Q: A tryptophan on one of the target's helices sits where the two chains of an antibody Fv meet. The target is a bacterial polymerase nucleotidyl transferase domain-containing protein.

Target sequence: MTTISPKVEVSRDEIAAFCQRWQITEFALFGSILRDDFRPDSDVDVLVSFAPEAKWSLWDIIKMKEELKTKFSREVDFVEKECLRNPFRRYEILSTKQVIYAAQ

Starting Fv: VH: QVQLLQSGAELVRPGASVTLSCKASGYTFTSQIMHWVKQTPVRGLDWIGAFAAKYGMTASNQKVKGRAILTADKSSSTAYMELRSLTSEDSAVYYCTRPLDTLGMDVWGTGTTVTVSS VL: DVLMTQTPLSLPVSLGGQASISCRSSQSLLDVEGDNDLEWYLQKPGQSPKLLIYKASNRASGVPDRFSGSGSGTDFTLKISRVETEDLGVYYCFQTRSDTSTFGGGTKLEIK

How should I read the comparisons?

A: Structures and binding effects here are model predictions, so experiments might disagree. Each candidate is built on and compared with the reference, the best design so far. Binder residues are marked VH or VL; the rest are the target's. Numbering is sequential along each chain, not by an antibody scheme.

Q: What do VH Y55->L, VL T96->M and VL S101->W do together?

A: Predicted binding is essentially unchanged, so the start remains the reference. In CDR-H2, VH L55 still touches I61 but loses F78. In CDR-L3, VL M96 lies against the target's tryptophan, W59, as threonine does, while VL W101 trades a hydrogen bond to it for packing. Gains and losses may cancel.

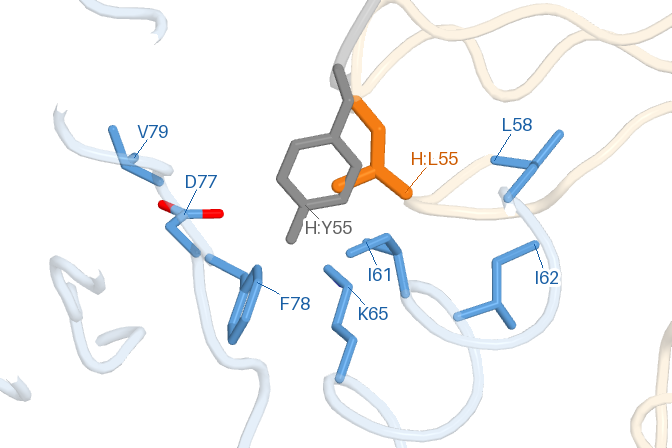
VH Y55->L near I61 and F78, with the old side chain gray, the new one orange and target residues blue. Here and below, any dashes link polar atoms that lie close in one sampled model; a bond that most other predictions lack is treated as absent in the text.

Q: And VH A50->S, VH L103->M and VL S98->Q?

A: This candidate is predicted to bind worse. In the reference, VH L103 in CDR-H3 rests against K63, and the other two only graze the target. The candidate cannot be placed reliably, leaving the cause open.

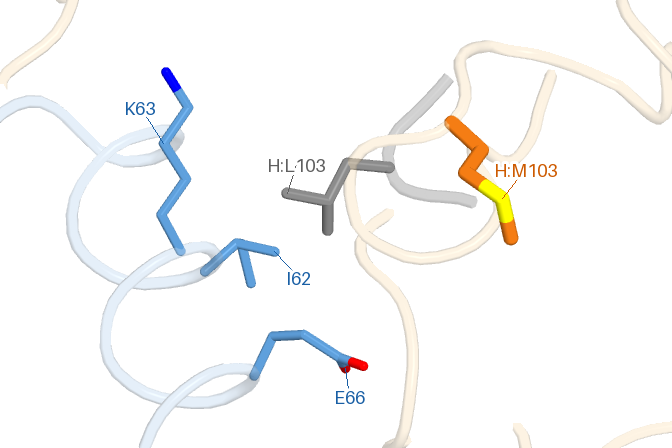
VH L103->M near I62, K63 and E66.

Q: What about VL T96->L alone?

A: Predicted affinity increases greatly, making this the reference. Leucine still packs against W59, and its larger, nonpolar side chain probably suits the indole ring better. W59 also gains contact with framework VH W47 and a hydrogen bond from the VL S98 backbone, while the VL R97 backbone bonds to S57. Some VH contacts go, including the VH K54 salt bridge to D77.

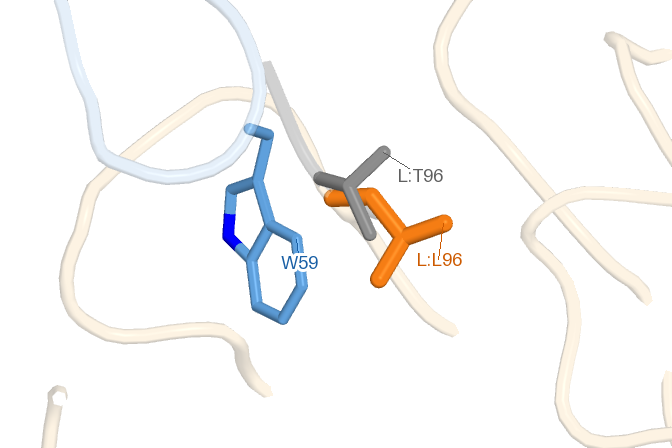
VL T96->L beside W59.

Q: How does VL R97->A fare?

A: Computed binding goes down sharply, with no dependable pose. This CDR-L3 arginine forms a salt bridge with D60. Alanine cannot, which likely outweighs any relief from removing a positive charge near K63.

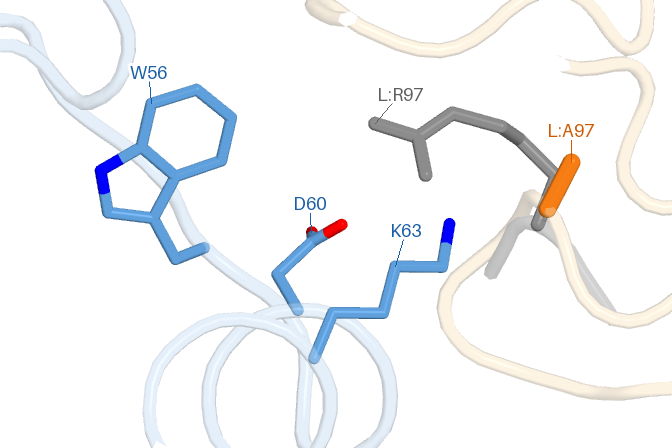
VL R97->A near W56, D60 and K63.

Q: Does VH M57->L matter?

A: Predicted binding is about the same, and the reference keeps methionine. Both side chains reach from CDR-H2 to L58 and I61, suggesting that this hydrophobic patch accepts either.

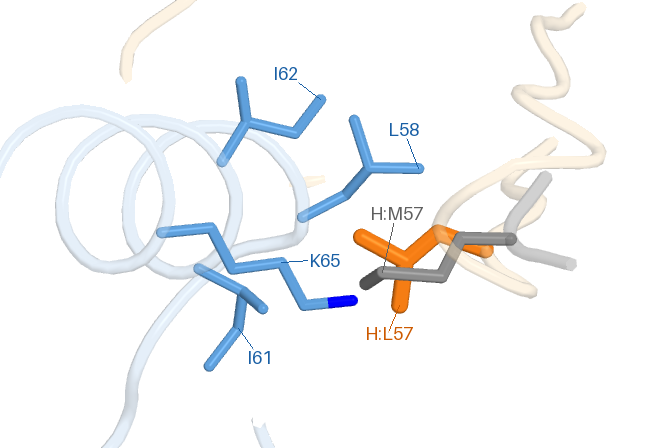
VH M57->L beside L58 and I61.

Q: What happens with VH Y55->N, VL E33->D and VL L96->V?

A: Predicted affinity decreases greatly. The original residues contact, respectively, I62, K65 and E66; R21, by a salt bridge; and W59. Each replacement is shorter and may fall out of reach, but no trustworthy pose shows which matters.

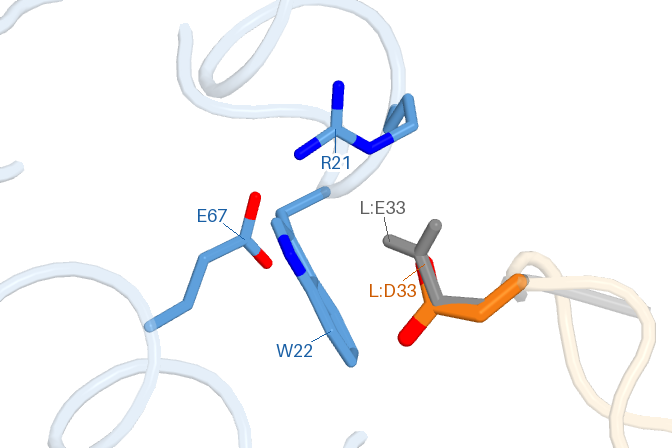
VL E33->D near R21, W22 and E67, laid onto the reference pose.

Q: And VH D101->Y, VL D37->Y and VL S101->V?

A: The combination is expected to reduce affinity severely, and its placement is uncertain. VH D101 has no stable contact, but VL D37 pairs with K63 and VL S101 hydrogen-bonds to W59. Losing either polar interaction could contribute.

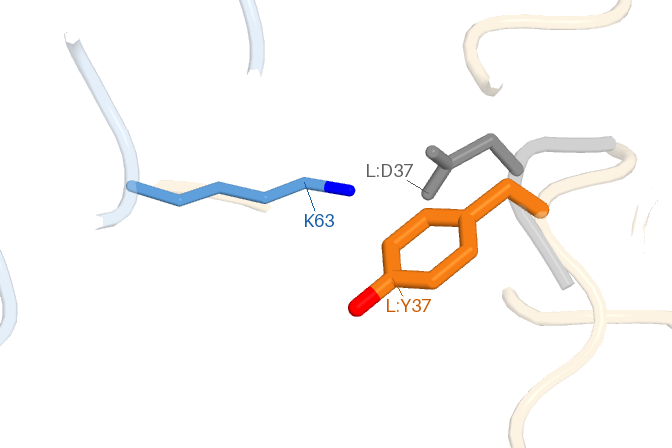
VL D37->Y near K63, laid onto the reference pose.

Q: Within CDR-L1, what about VL D31->G, VL V32->I and VL D37->R?

A: This candidate is predicted to bind far worse. Both aspartates form salt bridges with K63, and the valine nestles against R21, W22 and W56. Removing both acids and adding a positive charge plausibly disfavors the lysine, though no reliable pose confirms it.

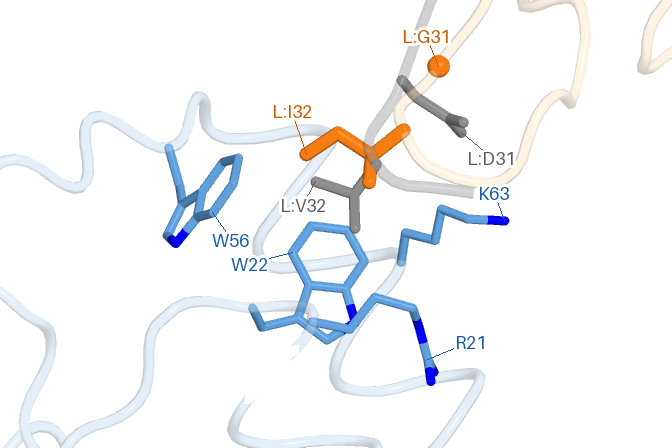
VL V32->I and VL D31->G near R21, W22, W56 and K63.

Q: What does VL D37->S do by itself?

A: Predicted binding is greatly reduced. Serine hydrogen-bonds to K63 in place of the salt bridge; VH L103 also loses K63, and VL E33 loses R21. A neutral polar group appears to be a poor substitute for the charge.

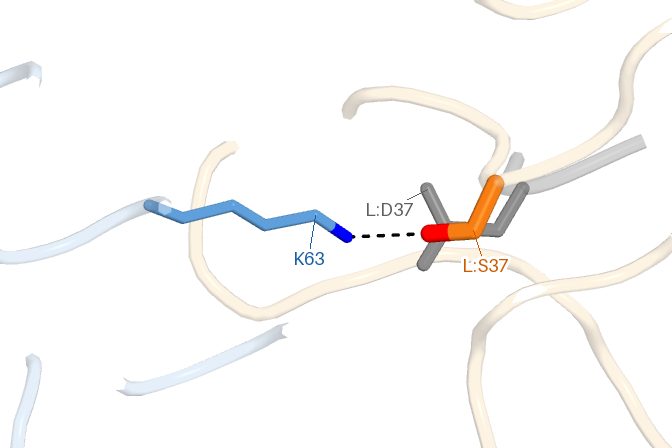
VL D37->S beside K63.

Q: How about VL V32->W?

A: Computed binding goes down steeply. The space valine occupies among R21, W22 and W56 may be too tight for tryptophan, although the candidate's pose is unresolved.

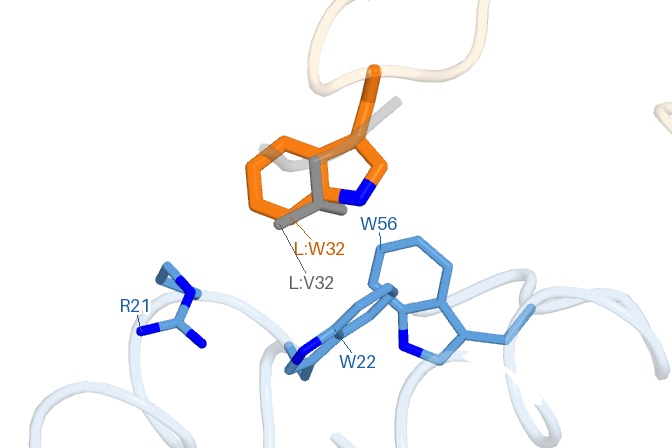
VL V32->W near R21, W22 and W56.

Q: And VL L96->F?

A: Predicted affinity holds roughly steady, so leucine stays. Phenylalanine also lies against W59; VH A50 gains contact with that ring, while the VL R97 backbone loses its bond to S57. Either sizeable hydrophobic residue seems to serve.

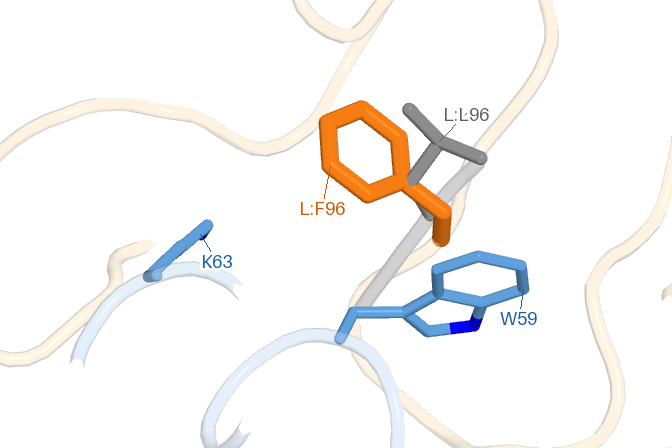
VL L96->F near W59 and K63.

Q: What follows from VL D31->N?

A: Predicted binding is reduced. Asparagine only brushes K63, where aspartate makes a salt bridge, and the bridge from VL E33 to R21 also disappears. Since the two side chains are similar in size, charge is the likely difference.

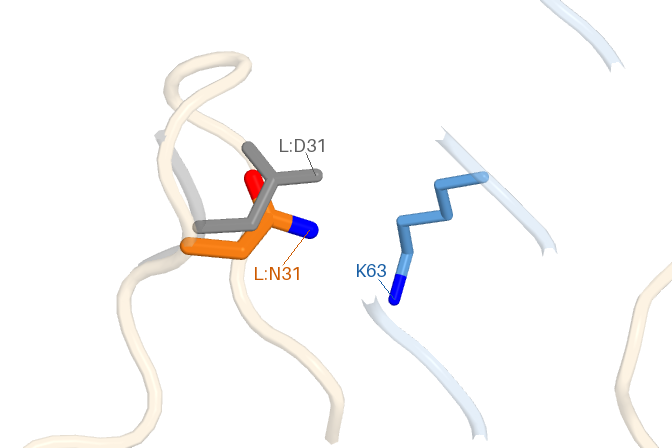
VL D31->N beside K63.

Q: How do VH H35->L, VH A52->P and VH L103->E fare?

A: Predicted affinity decreases. VH L35 in CDR-H1 keeps contact with W59, but VH P52 loses a faint touch on I62, and VH E103 leaves K63 despite its complementary charge. The pose shifts, adding VL packing on W59 while breaking contacts with E75, K65 and R21, so no single swap can be blamed.

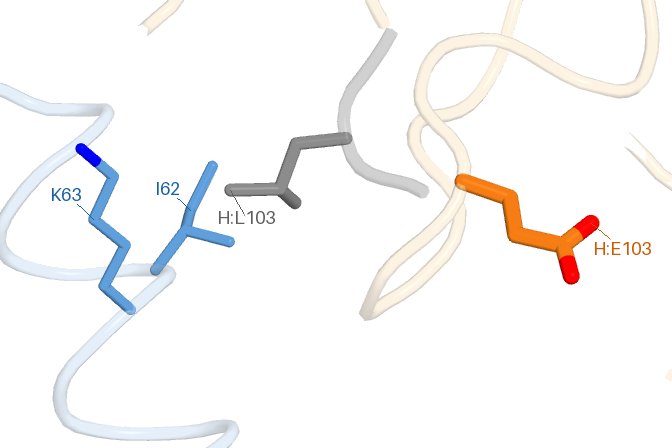
VH L103->E near I62 and K63.

Q: What about VH L103->Y, VL V32->T and VL D99->E?

A: Together they are expected to reduce affinity greatly. VH Y103 loses K63, and VL T32 retains W56 but not R21 or W22. VL E99 merely skims S57, whereas aspartate packs there and hydrogen-bonds to the L58 backbone. These losses may add up.

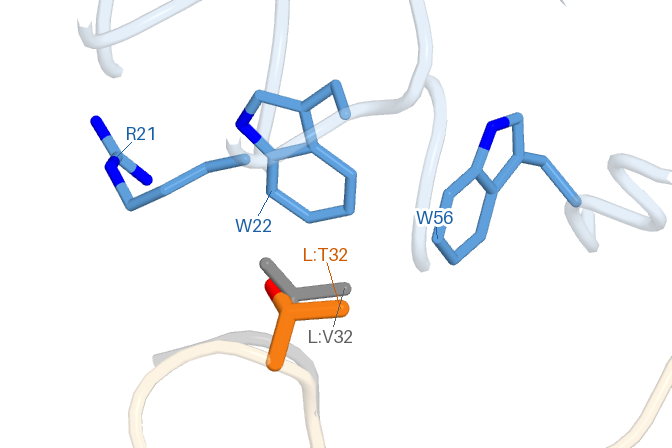
VL V32->T near R21, W22 and W56.

Q: And VH Y55->N on its own?

A: Computed binding goes down. Tyrosine lies along I62 and K65 and hydrogen-bonds to E66, while asparagine hardly reaches K65. The ring's length and surface probably help it span this stretch of helix.

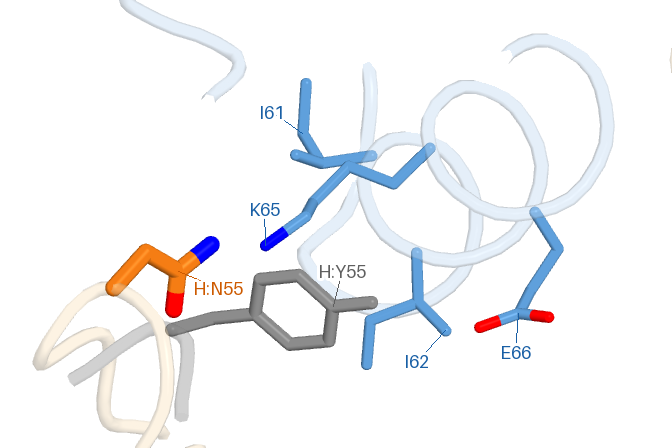
VH Y55->N near I62, K65 and E66.

Q: What does VL R97->N do?

A: The candidate is predicted to bind much worse and has no well-defined pose. Asparagine is polar but, like alanine, cannot form a salt bridge with D60, again pointing to arginine's charge and reach.

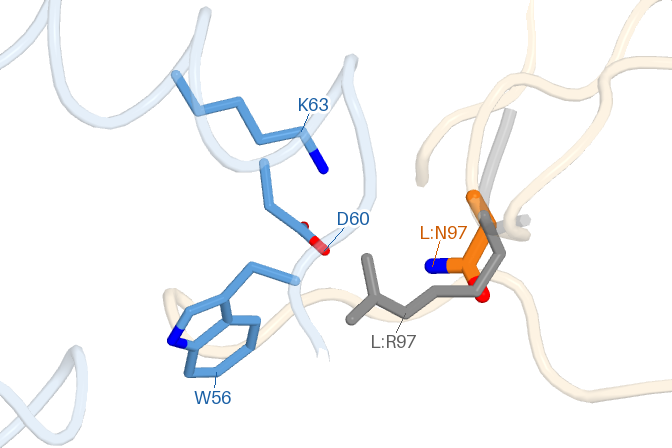
VL R97->N near W56, D60 and K63.

Q: How about VH T30->P, VH M57->L and VL E33->L?

A: Predicted binding is improved, and this becomes the reference. VL L33 gives up the salt bridge to R21 but packs against W22 and removes a negative charge near E67. VH L57 keeps L58 and I61, and neither VH T30 nor VH P30 makes a lasting contact. The VL swap is a plausible cause, but no candidate isolates it.

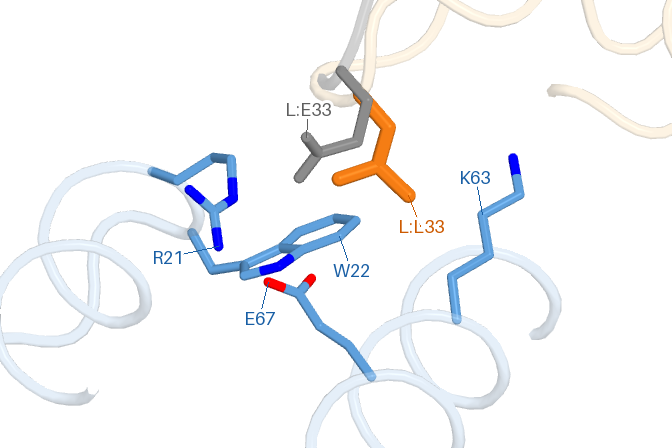
VL E33->L near R21, W22 and E67.

Q: Which design is best overall?

A: The one carrying VL T96->L, VH T30->P, VH M57->L and VL E33->L. It is predicted to bind far better than the start, with moderate confidence in the modelled interface.

Its sequence: VH: QVQLLQSGAELVRPGASVTLSCKASGYTFPSQIMHWVKQTPVRGLDWIGAFAAKYGLTASNQKVKGRAILTADKSSSTAYMELRSLTSEDSAVYYCTRPLDTLGMDVWGTGTTVTVSS VL: DVLMTQTPLSLPVSLGGQASISCRSSQSLLDVLGDNDLEWYLQKPGQSPKLLIYKASNRASGVPDRFSGSGSGTDFTLKISRVETEDLGVYYCFQLRSDTSTFGGGTKLEIK

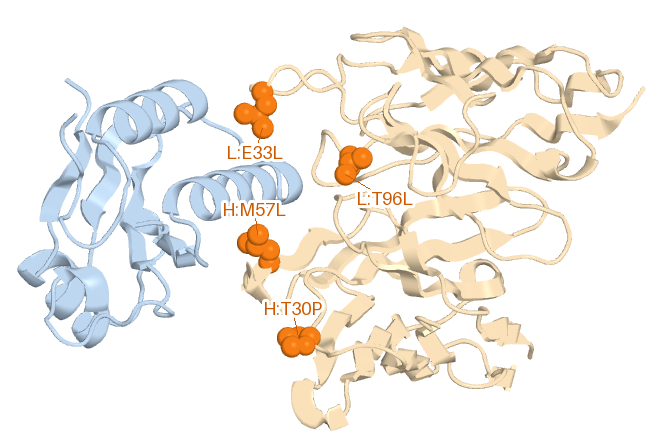
The final complex, with the target pale blue, the binder pale orange and side chains that differ from the start as orange spheres.

Q: So what does this target want from a binder?

A: The predictions favor enclosing W59, with leucine or phenylalanine at VL 96, packing from VH H35 and VH W47, and hydrogen bonds from VL S101 and the VL S98 backbone. They also favor matched charges nearby: VL D31 and VL D37 for K63, and VL R97 for D60.

Around W22, the best design uses compact VL V32 and nonpolar VL L33. Along the helix, it has tyrosine at VH 55, leucine at VH 103 against K63, and leucine at VH 57, where methionine does about as well. The predictions argue against neutralizing the partners of K63 or D60, placing a bulky ring at VL 32, or shortening VH Y55 to asparagine.